Side chains at a glycosyl transferase interface

A phenylalanine on one of the target's helices sits against a cluster of binder leucines. That target is a family 1 glycosyl transferase from candidate phyla bacteria, and the binder is a 66-residue miniprotein with three helices. Every structure and every verdict on binding here is computed, not measured.

Target sequence: MRIGIDARIWGSYGRGVGRYIQNLVENLERVDRKNHYFIFLRENGFNSYRPKSKNFHKVLADVPWYGAQEQVIMPGIFSASNLDLLHIPHFNAPLLYRGKMVVTIHDLTMLKFGGKETSTLPAPVFFVKRVGLRLVTESAARRASAVIVLSQFVKDDVAKTFGISSKNIFVTYESGILAGKGRADREREIENVLEKYRITKPYFLYVGAFYPHKNVDRLVEAVKILNEKLKKPAQLVLAGGKDAFLEKVVRKALAVGALRYISLTDHVTDADLIDLYLESEAYVQPSLSEGFGLQTVEAMALGIPVVQSNASCLPEIAGEAALYFDPYDPRDMAAKLDKVLTSATLRKKLISKGLKRAKDFSWEKMARETLAVYRKAAK

Starting binder: LSPYSEEFFRGAIENVLAEMKRRGMTDEEAKEFNDQLDRLLRGELTDEETDRLEELFMKLFRKYMV

The two are predicted to dock like this:
């Protein structure tokens, strides 16, 4: 078969759709020597991607991602490659492309948590963004020969939300990016990270953005409640680049008197991030919605206890390897954080189960499962 | 904040409207949608009425594009 992959986002986002595409392509090279792959890349990705297998061909498609021009220009570029199947690894499937497609829908979070009440946008602008998102996402799901999702939770959510058959929706789990790093390999560098970011132990770690559905403001409230009972303060480390929603989290921390317990690292390198995980008491994921839970898998693989929301895909991904809270109840969060802080038996259990669970995830397995979807979709 | 700009979504909506017209969207259907859109632009819709306008657009999409 001649299989196209729209890889124009390659390398644009270190932990998002760009990393999904890169890991997919690289692992498909390892597992499939029979099909011919046409990897559509913008200039930077085209110059950096070096195919290791003769059946992988890069195609220059220097058309902006998320612009109006892609809807007009990309169908012609895809058609020129005489594809049997095209994989669009995000919701932006071209409306005018007539060939067989596989699409990846990472989550429906923005459809579920982007209501008017959470926006300061003028009503017409809000309408355009909401309708546009729904239009493009639903079109992708209905027109595709197969839909790939990153969890069973998102599979059920897509089927219900769009009223489409789940028979054409396939789950392929991701894996962690930090795999292969252990405590023993990192011991000497750990004190430098805590000094660099001015962190005092004990601390809980959150990694990610600050969008409202990440629920970090309730985690801040929970950390305040926890510290009202402690003699030695427990810190909360927020590891993520500054975004428009961080200011709201900081204002919440100030308003509840929790700012003294909060450390903001801004962007951190993967090496520094491993050290932040390794010295934490637990990784905390308070999210109301997630597509997969990448940070949960990374924490489990590093032997770090996970305390997290019982919402979305999070119970599916971690199973028995996490301690769960109601994400709408800051007192329940505080109680679960306290339990992990004070129970060595619970910490050892969560670490052991997490290390075992993390082995169920691999990018090579994801690539093999994706290839099976391609074979089914092409028929 | 999001990689998804208003310009991207505006372009997608405009392309779909043009294609629905080519596929036979009636003047009556277009008027119904445009009258409510004009009310939205004047700030005259409640949040509930805005949700119904979204559903009207998606109903037209399913009728002509699916």
């Amino acid at each position: 078969m001649r299989i196209g992959i729209d890889a124009r986002i390659w390398g644009s986002y270190g932990r998002g759709v760009g990393r999904y595409i890169q890991n997919l392509v690289e692992n498909l090279e390892r597992v499939d020597r029979k099909n011919h792959y046409f990897i559509f890349l913008r200039e930077n990705g085209f110059n950096s991607y070096r195919p290791k297998s003769k059946n992988f061909h890069k195609v220059l498609a220097d058309v902006p991602w998320y612009g109006a021009q892609e809807q007009v220009i990309m169908p012609g570029i895809f058609s020129a490659s005489n594809l049997d199947l095209l994989h669009i690894p995000h919701f932006n499937a071209p409306l005018l492309y007539r060939g067989k497609m596989v699409v990846t829908i990472h989550d429906l979070t923005m459809l579920k948590f982007g209501g008017k009440e959470t926006s300061t946008l003028p009503a017409p602008v809000f309408f355009v963004k909401r309708v546009g998102l729904r239009l493009v996402t639903e079109s992708a799901a209905r027109r595709a020969s197969a839909v790939i999702v990153l969890s069973q939770f998102v599979k059920d959510d897509v089927a219900k939300t769009f009223g489409i058959s789940s028979k054409n929706i396939f789950v392929t789990y991701e894996s962690g990016i930090l795999a292969g790093k252990g405590r023993a390999d990192r011991e000497r560098e750990i004190e430098n990270v805590l000094e660099k970011y001015r962190i005092t132990k004990p601390y809980f770690l959150y990694v990610g953005a600050f969008y409202p559905h990440k629920n970090v403001d309730r985690l801040v409230e929970a950390v305040k409640i926890l510290n009202e009972k402690l003699k030695k303060p427990a810190q909360l480390v927020l590891a993520g680049g500054k975004d428009a929603f961080l200011e709201k989290v900081v204002r919440k921390a100030l308003a509840v008197g929790a700012l003294r317990y909060i450390s903001l690292t801004d962007h951190v390198t993967d090496a520094d991030l491993i050290d932040l995980y390794l010295e934490s008491e637990a990784y905390v994921q308070p999210s109301l919605s997630e597509g997969f839970g990448l940070q949960t898998v990374e924490a489990m693989a590093l032997g770090i206890p996970v305390v997290q929301s019982n919402a979305s895909c999070l119970p599916e991904i971690a199973g028995e390897a996490a301690l769960y809270f109601d994400p709408y109840d800051p007192r329940d969060m505080a109680a679960k954080l306290d339990k992990v802080l004070t129970s060595a038996t619970l910490r050892k259990k969560l670490i052991s189960k997490g290390l075992k669970r993390a082995k169920d995830f691999s990018w090579e397995k994801m690539a093999r499962e994706t290839l099976a979807v391609y074979r089914k979709a092409a028929k | 904040l999001s990689p998804y700009s208003e310009e991207f979504f505006r372009g997608a909506i405009e392309n779909v409207l043009a294609e629905m017209k080519r596929r036979g969207m009636t003047d009556e259907e277009a008027k119904e949608f445009n009258d409510q859109l004009d009310r939205l632009l004047r700030g005259e819709l409640t949040d509930e009425e805005t949700d119904r306008l979204e559903e009207l657009f998606m109903k037209l999409f399913r009728k002509y594009m699916v």

Each variant makes a substitution in the incumbent, the best design so far, and is compared with it.

Should we expect glutamate 6 to leucine to leave binding intact, or change it? Prediction: leave it intact. In the binder's first helix, Glu6 rests against target Val125. Leucine keeps that contact and reaches target Val128, but the extra nonpolar contact brings no evident benefit. The starting design remains the incumbent.

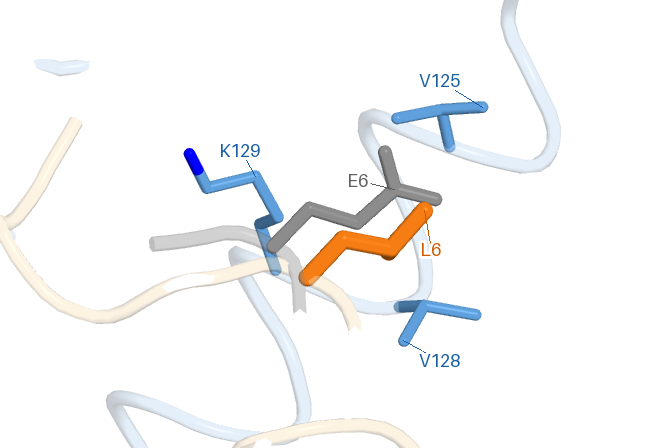
Glutamate 6 to leucine, with the old side chain gray, the new one orange, and target Val125, Val128 and Lys129 blue. Only one of the repeated predictions is pictured each time, with dashes for its possible hydrogen bonds; the text follows the consensus of the predictions, so the two can differ.

Will the target be bound less tightly after proline 3 to leucine? Prediction: no, about equally tightly. Pro3, in the binder's opening loop, lies against target Tyr66, which leucine only grazes. New contacts elsewhere, including a backbone hydrogen bond between binder Tyr4 and target Lys129, may compensate. Proline stays.

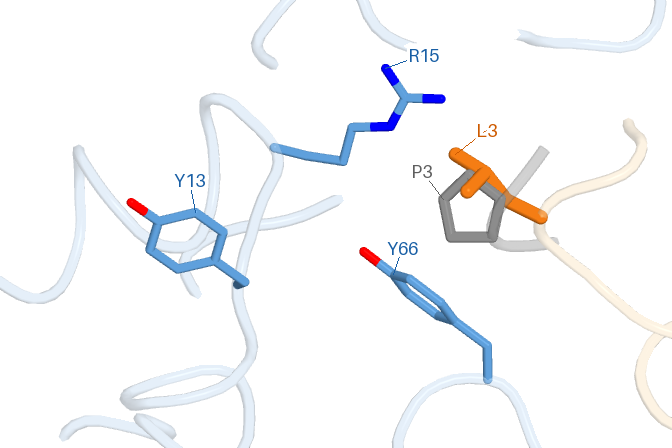
Proline 3 to leucine, with target Tyr13, Arg15 and Tyr66.

Would the tyrosine 4 to phenylalanine variant hurt the binder's grip? Prediction: no, binding should hold steady. This loop tyrosine meets the rings of target Tyr66 and Phe91, whereas phenylalanine merely brushes target Lys129. The contacts do not explain why that loss is tolerated. The incumbent keeps tyrosine.

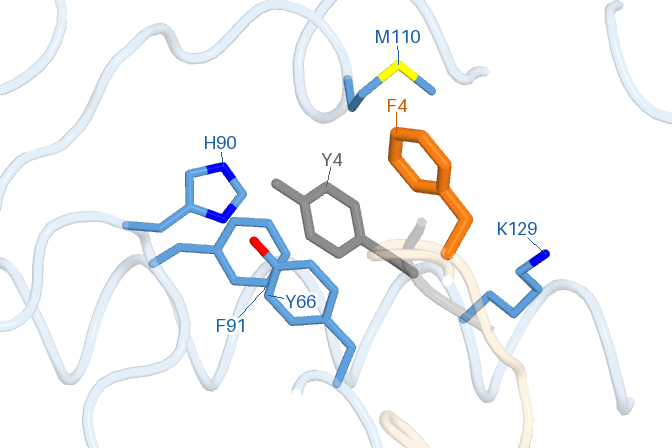
Tyrosine 4 to phenylalanine, with target Tyr66, Phe91 and Lys129.

Is there any binding penalty from phenylalanine 8 to tyrosine? Prediction: none; it's a bonus. From the first helix, either ring lies against target Tyr66 and Gly67, but tyrosine also contacts target Glu70 and hydrogen-bonds to Gln71. Its hydroxyl probably suits this polar patch while the ring preserves the packing. Binder Val16 and Glu19 also pick up target Leu95 and Leu96, respectively. This variant becomes the incumbent.

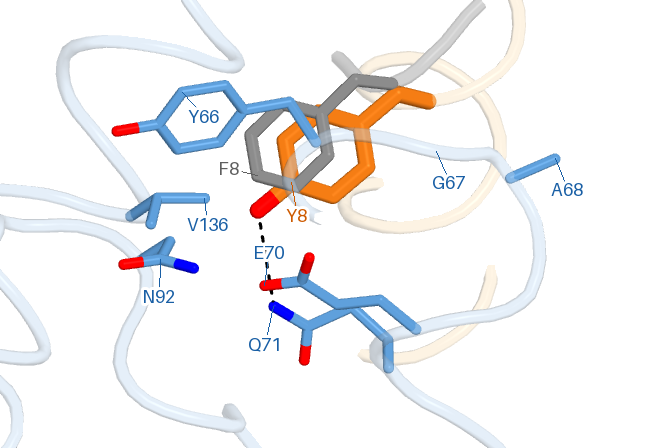
Phenylalanine 8 to tyrosine, with target Tyr66, Gly67, Glu70 and Gln71.

What happens when the binder carries methionine 58 to glutamine? Prediction: binding probably deteriorates. Met58, in the third helix, lies across target Arg134, Leu135 and Glu138. Glutamine hydrogen-bonds to Arg134 but leaves the others, suggesting that a polar amide is a poor replacement beside a leucine. Binder Val16 and Glu19 also lose their contacts with the target loop bearing Leu95, Leu96 and Arg98. Methionine stays.

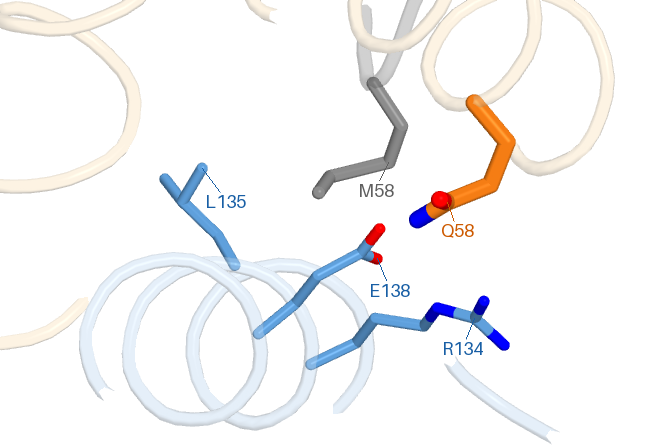
Methionine 58 to glutamine, with target Arg134, Leu135 and Glu138.

Is binding increased, decreased or unchanged by methionine 58 to tyrosine? Prediction: decreased. Tyrosine touches target Val131 and Arg134 and hydrogen-bonds to the Val131 backbone, giving up Leu135 and Glu138. The same target loop contacts disappear as with glutamine. Again a new hydrogen bond seems not to repay what is lost, and the incumbent stands.

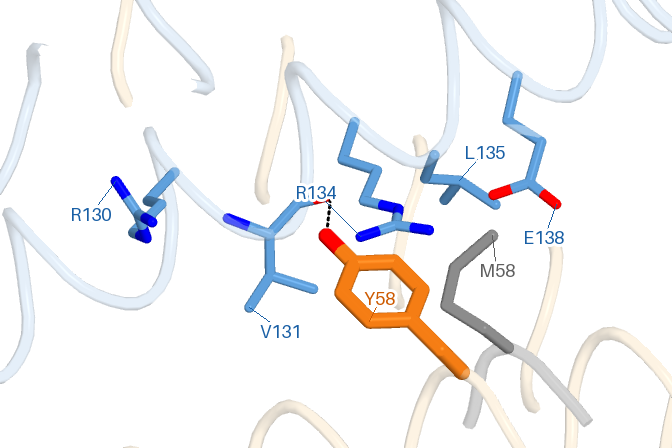
Methionine 58 to tyrosine, with target Val131, Arg134, Leu135 and Glu138.

Should we expect methionine 58 to phenylalanine to preserve binding, or change it? Prediction: preserve it. The ring trades target Glu138 for Val131 while holding Arg134 and Leu135, and the contacts with the target's Leu95 loop survive. Since a ring is tolerated, polarity is a likelier problem than bulk for the other replacements. With no advantage to phenylalanine, methionine remains.

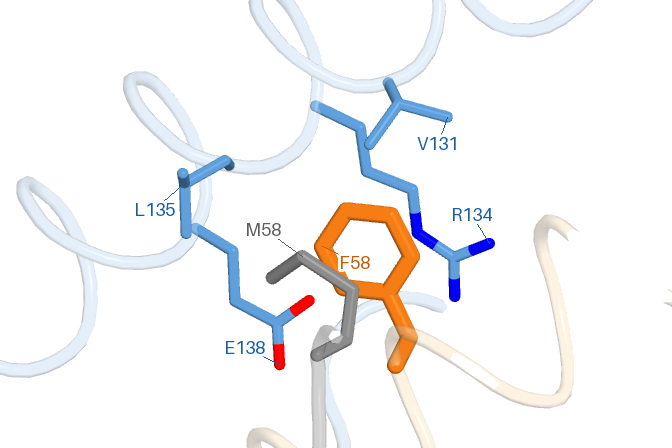
Methionine 58 to phenylalanine, with target Val131, Arg134, Leu135 and Glu138.

Will the target be held less tightly after glutamate 54 to glutamine? Prediction: no, about as tightly. Glu54, in the third helix, forms salt bridges with target Arg130 and Arg134 and touches Val131. Neutral glutamine keeps Val131 and hydrogen-bonds to Arg130, while binder Glu55 loses its own bridge to Arg134. These charge pairs appear dispensable, perhaps because water competes for them. The substitution is not carried forward.

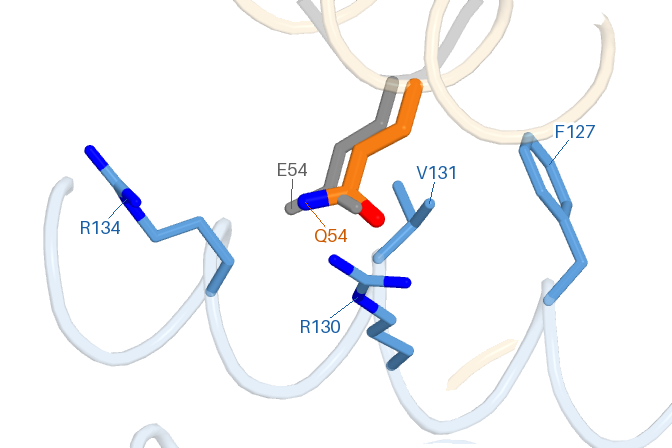
Glutamate 54 to glutamine, with target Arg130, Val131 and Arg134.

Would the asparagine 15 to threonine variant hurt the binder's grip? Prediction: no, it would improve it greatly. Asn15, in the first helix, only skims target Gln71 and Val72, while threonine settles against target Leu96. Its methyl group plausibly suits that leucine better than an amide does. Binder Ser5 also gains a hydrogen bond to the backbone of target Tyr66, and binder Phe9 reaches target Phe91, so the benefit may be spread out. This variant becomes the incumbent.

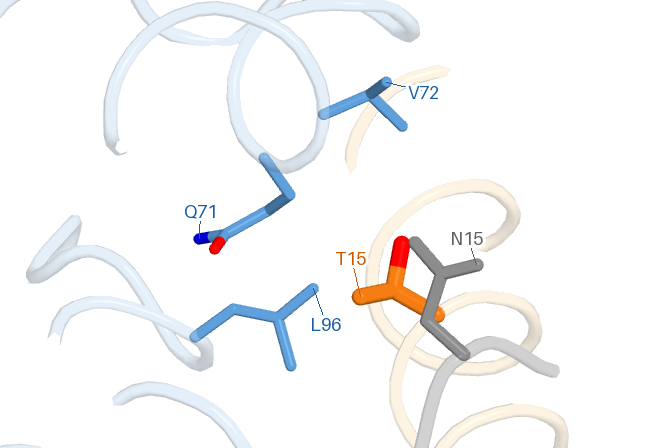
Asparagine 15 to threonine, with target Gln71, Val72 and Leu96.

Any binding penalty from leucine 1 to proline? Prediction: none, and no bonus either. At the binder's tip, leucine contacts target Gly114 and Thr118, whereas proline just grazes target Trp65 and Tyr66. The loop rearranges, with binder Pro3 replacing Tyr4 against target Phe91, which suggests it has several comparable placements. Leucine stays.

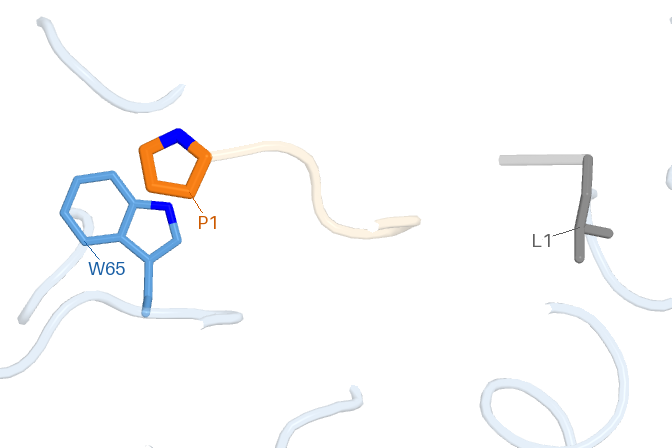
Leucine 1 to proline, with the old binder laid onto the new pose and target Trp65 drawn.

What happens when the binder carries valine 16 to alanine? Prediction: binding probably improves. Val16, in the first helix, touches target Leu95 and Leu135. Alanine keeps only Leu135, but binder Thr15 now takes up Leu95, and binder Tyr4 and Tyr8 reach target Leu133 and Asn92, respectively. A smaller side chain may let its neighbors settle, and alanine generally favors a helix more than valine does. This variant becomes the incumbent, despite losing the hydrogen bond from binder Ser5.

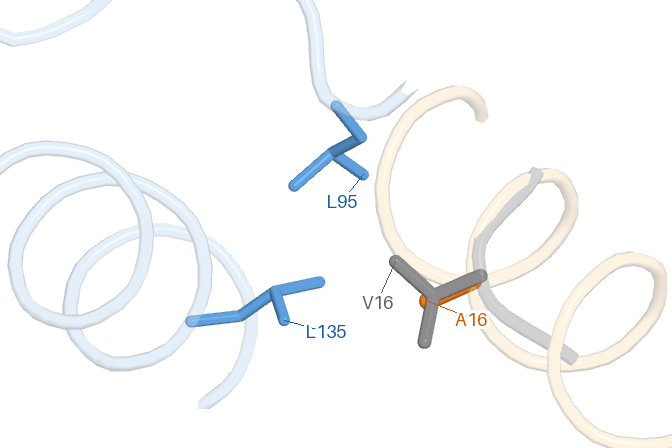
Valine 16 to alanine, with target Leu95 and Leu135.

Does phenylalanine 9 to tyrosine leave binding increased, decreased or unchanged? Prediction: unchanged. From the first helix, both rings cover target Val128, Lys129, Gly132 and Leu133, though tyrosine loses Phe91. The added hydroxyl finds no hydrogen-bond partner on the target, which may be why it offers nothing here. Phenylalanine is retained.

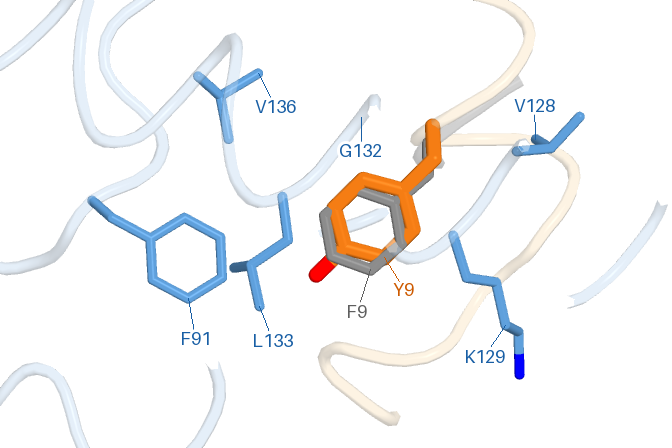
Phenylalanine 9 to tyrosine, with target Phe91, Val128, Lys129, Gly132 and Leu133.

Should we expect arginine 62 to tyrosine to leave binding intact, or change it? Prediction: leave it intact. Arg62, in the third helix, forms a salt bridge with target Glu138 but sits near the like charges of target Arg134 and Arg142. Tyrosine removes that repulsion and hydrogen-bonds to Glu138, while binder Met58 slips off target Leu135. Gains and losses may cancel, and arginine stays.

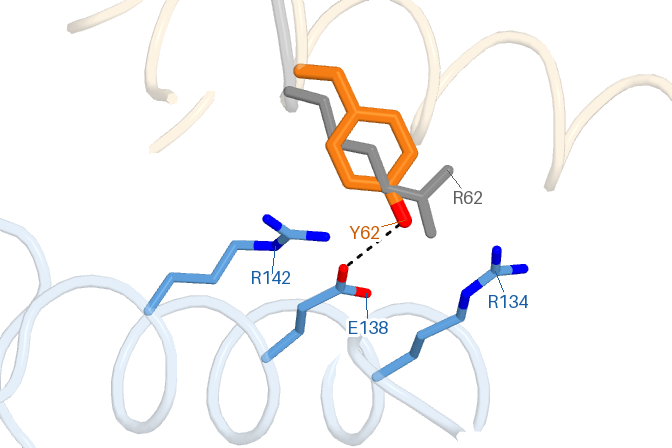
Arginine 62 to tyrosine, with target Arg134, Glu138 and Arg142.

Will the target be bound less tightly after serine 2 to tryptophan? Prediction: no, about equally tightly. In the opening loop, serine hardly reaches target Tyr66. Tryptophan lies against target Met110 and Gly114, but binder Pro3 loses target Tyr66 and binder Tyr4 loses target Leu133. This looks like an even exchange, and the incumbent is unchanged.

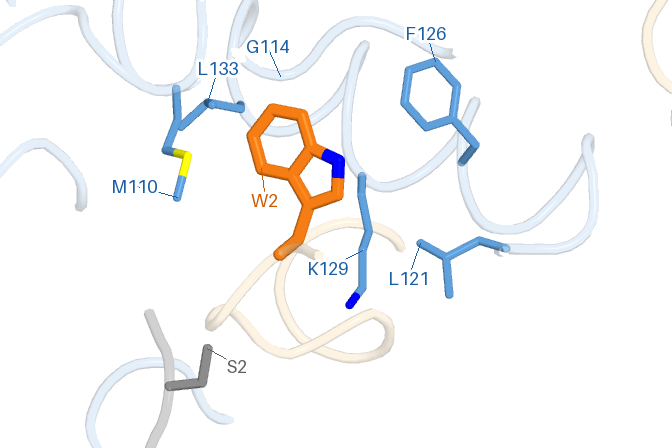
Serine 2 to tryptophan, with the old binder laid onto the new pose and target residues including Met110, Gly114 and Leu133.

The best design overall combines phenylalanine 8 to tyrosine, asparagine 15 to threonine and valine 16 to alanine. It is predicted to bind far better than the start, and its interface is modelled with confidence.

Final binder: LSPYSEEYFRGAIETALAEMKRRGMTDEEAKEFNDQLDRLLRGELTDEETDRLEELFMKLFRKYMV

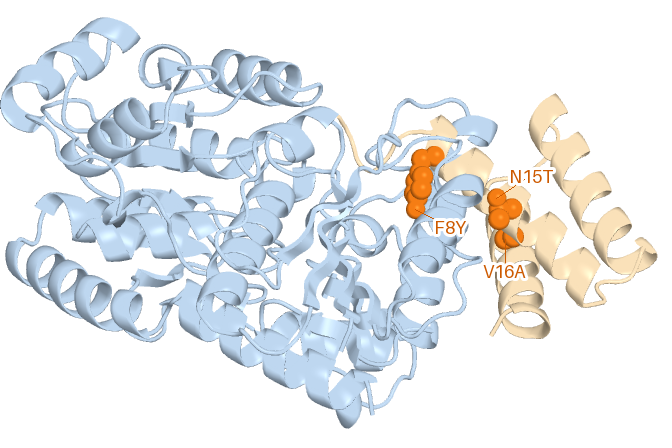
The whole final complex, with the target pale blue, the binder pale orange, and binder Tyr8, Thr15 and Ala16 as orange spheres.

The predictions favor a binder that covers the target's nonpolar helical face. Binder Leu37, Leu40 and Leu53 gather around target Phe127, binder Phe9 and Ile13 cover target Val128 and Gly132, and binder Phe57 and Phe61 meet target Leu135. Of these positions only 9 is varied, so the importance of the rest is inferred from the structure.

The clearest predicted preferences lie along the binder's first helix. Position 8 favors a ring with a hydroxyl near target Glu70 and Asn92, although its hydrogen bond to Gln71 is absent from the final model. Position 15 favors compact, partly nonpolar threonine against target Leu95 and Leu96, and position 16 favors small alanine beside it. At binder position 58, the predictions favor methionine or phenylalanine and argue against polar-tipped glutamine or tyrosine, even when these make a hydrogen bond. They show little preference among the side chains tried in the opening loop or at positions 6, 54 and 62, so an added contact alone is a poor reason to keep a substitution.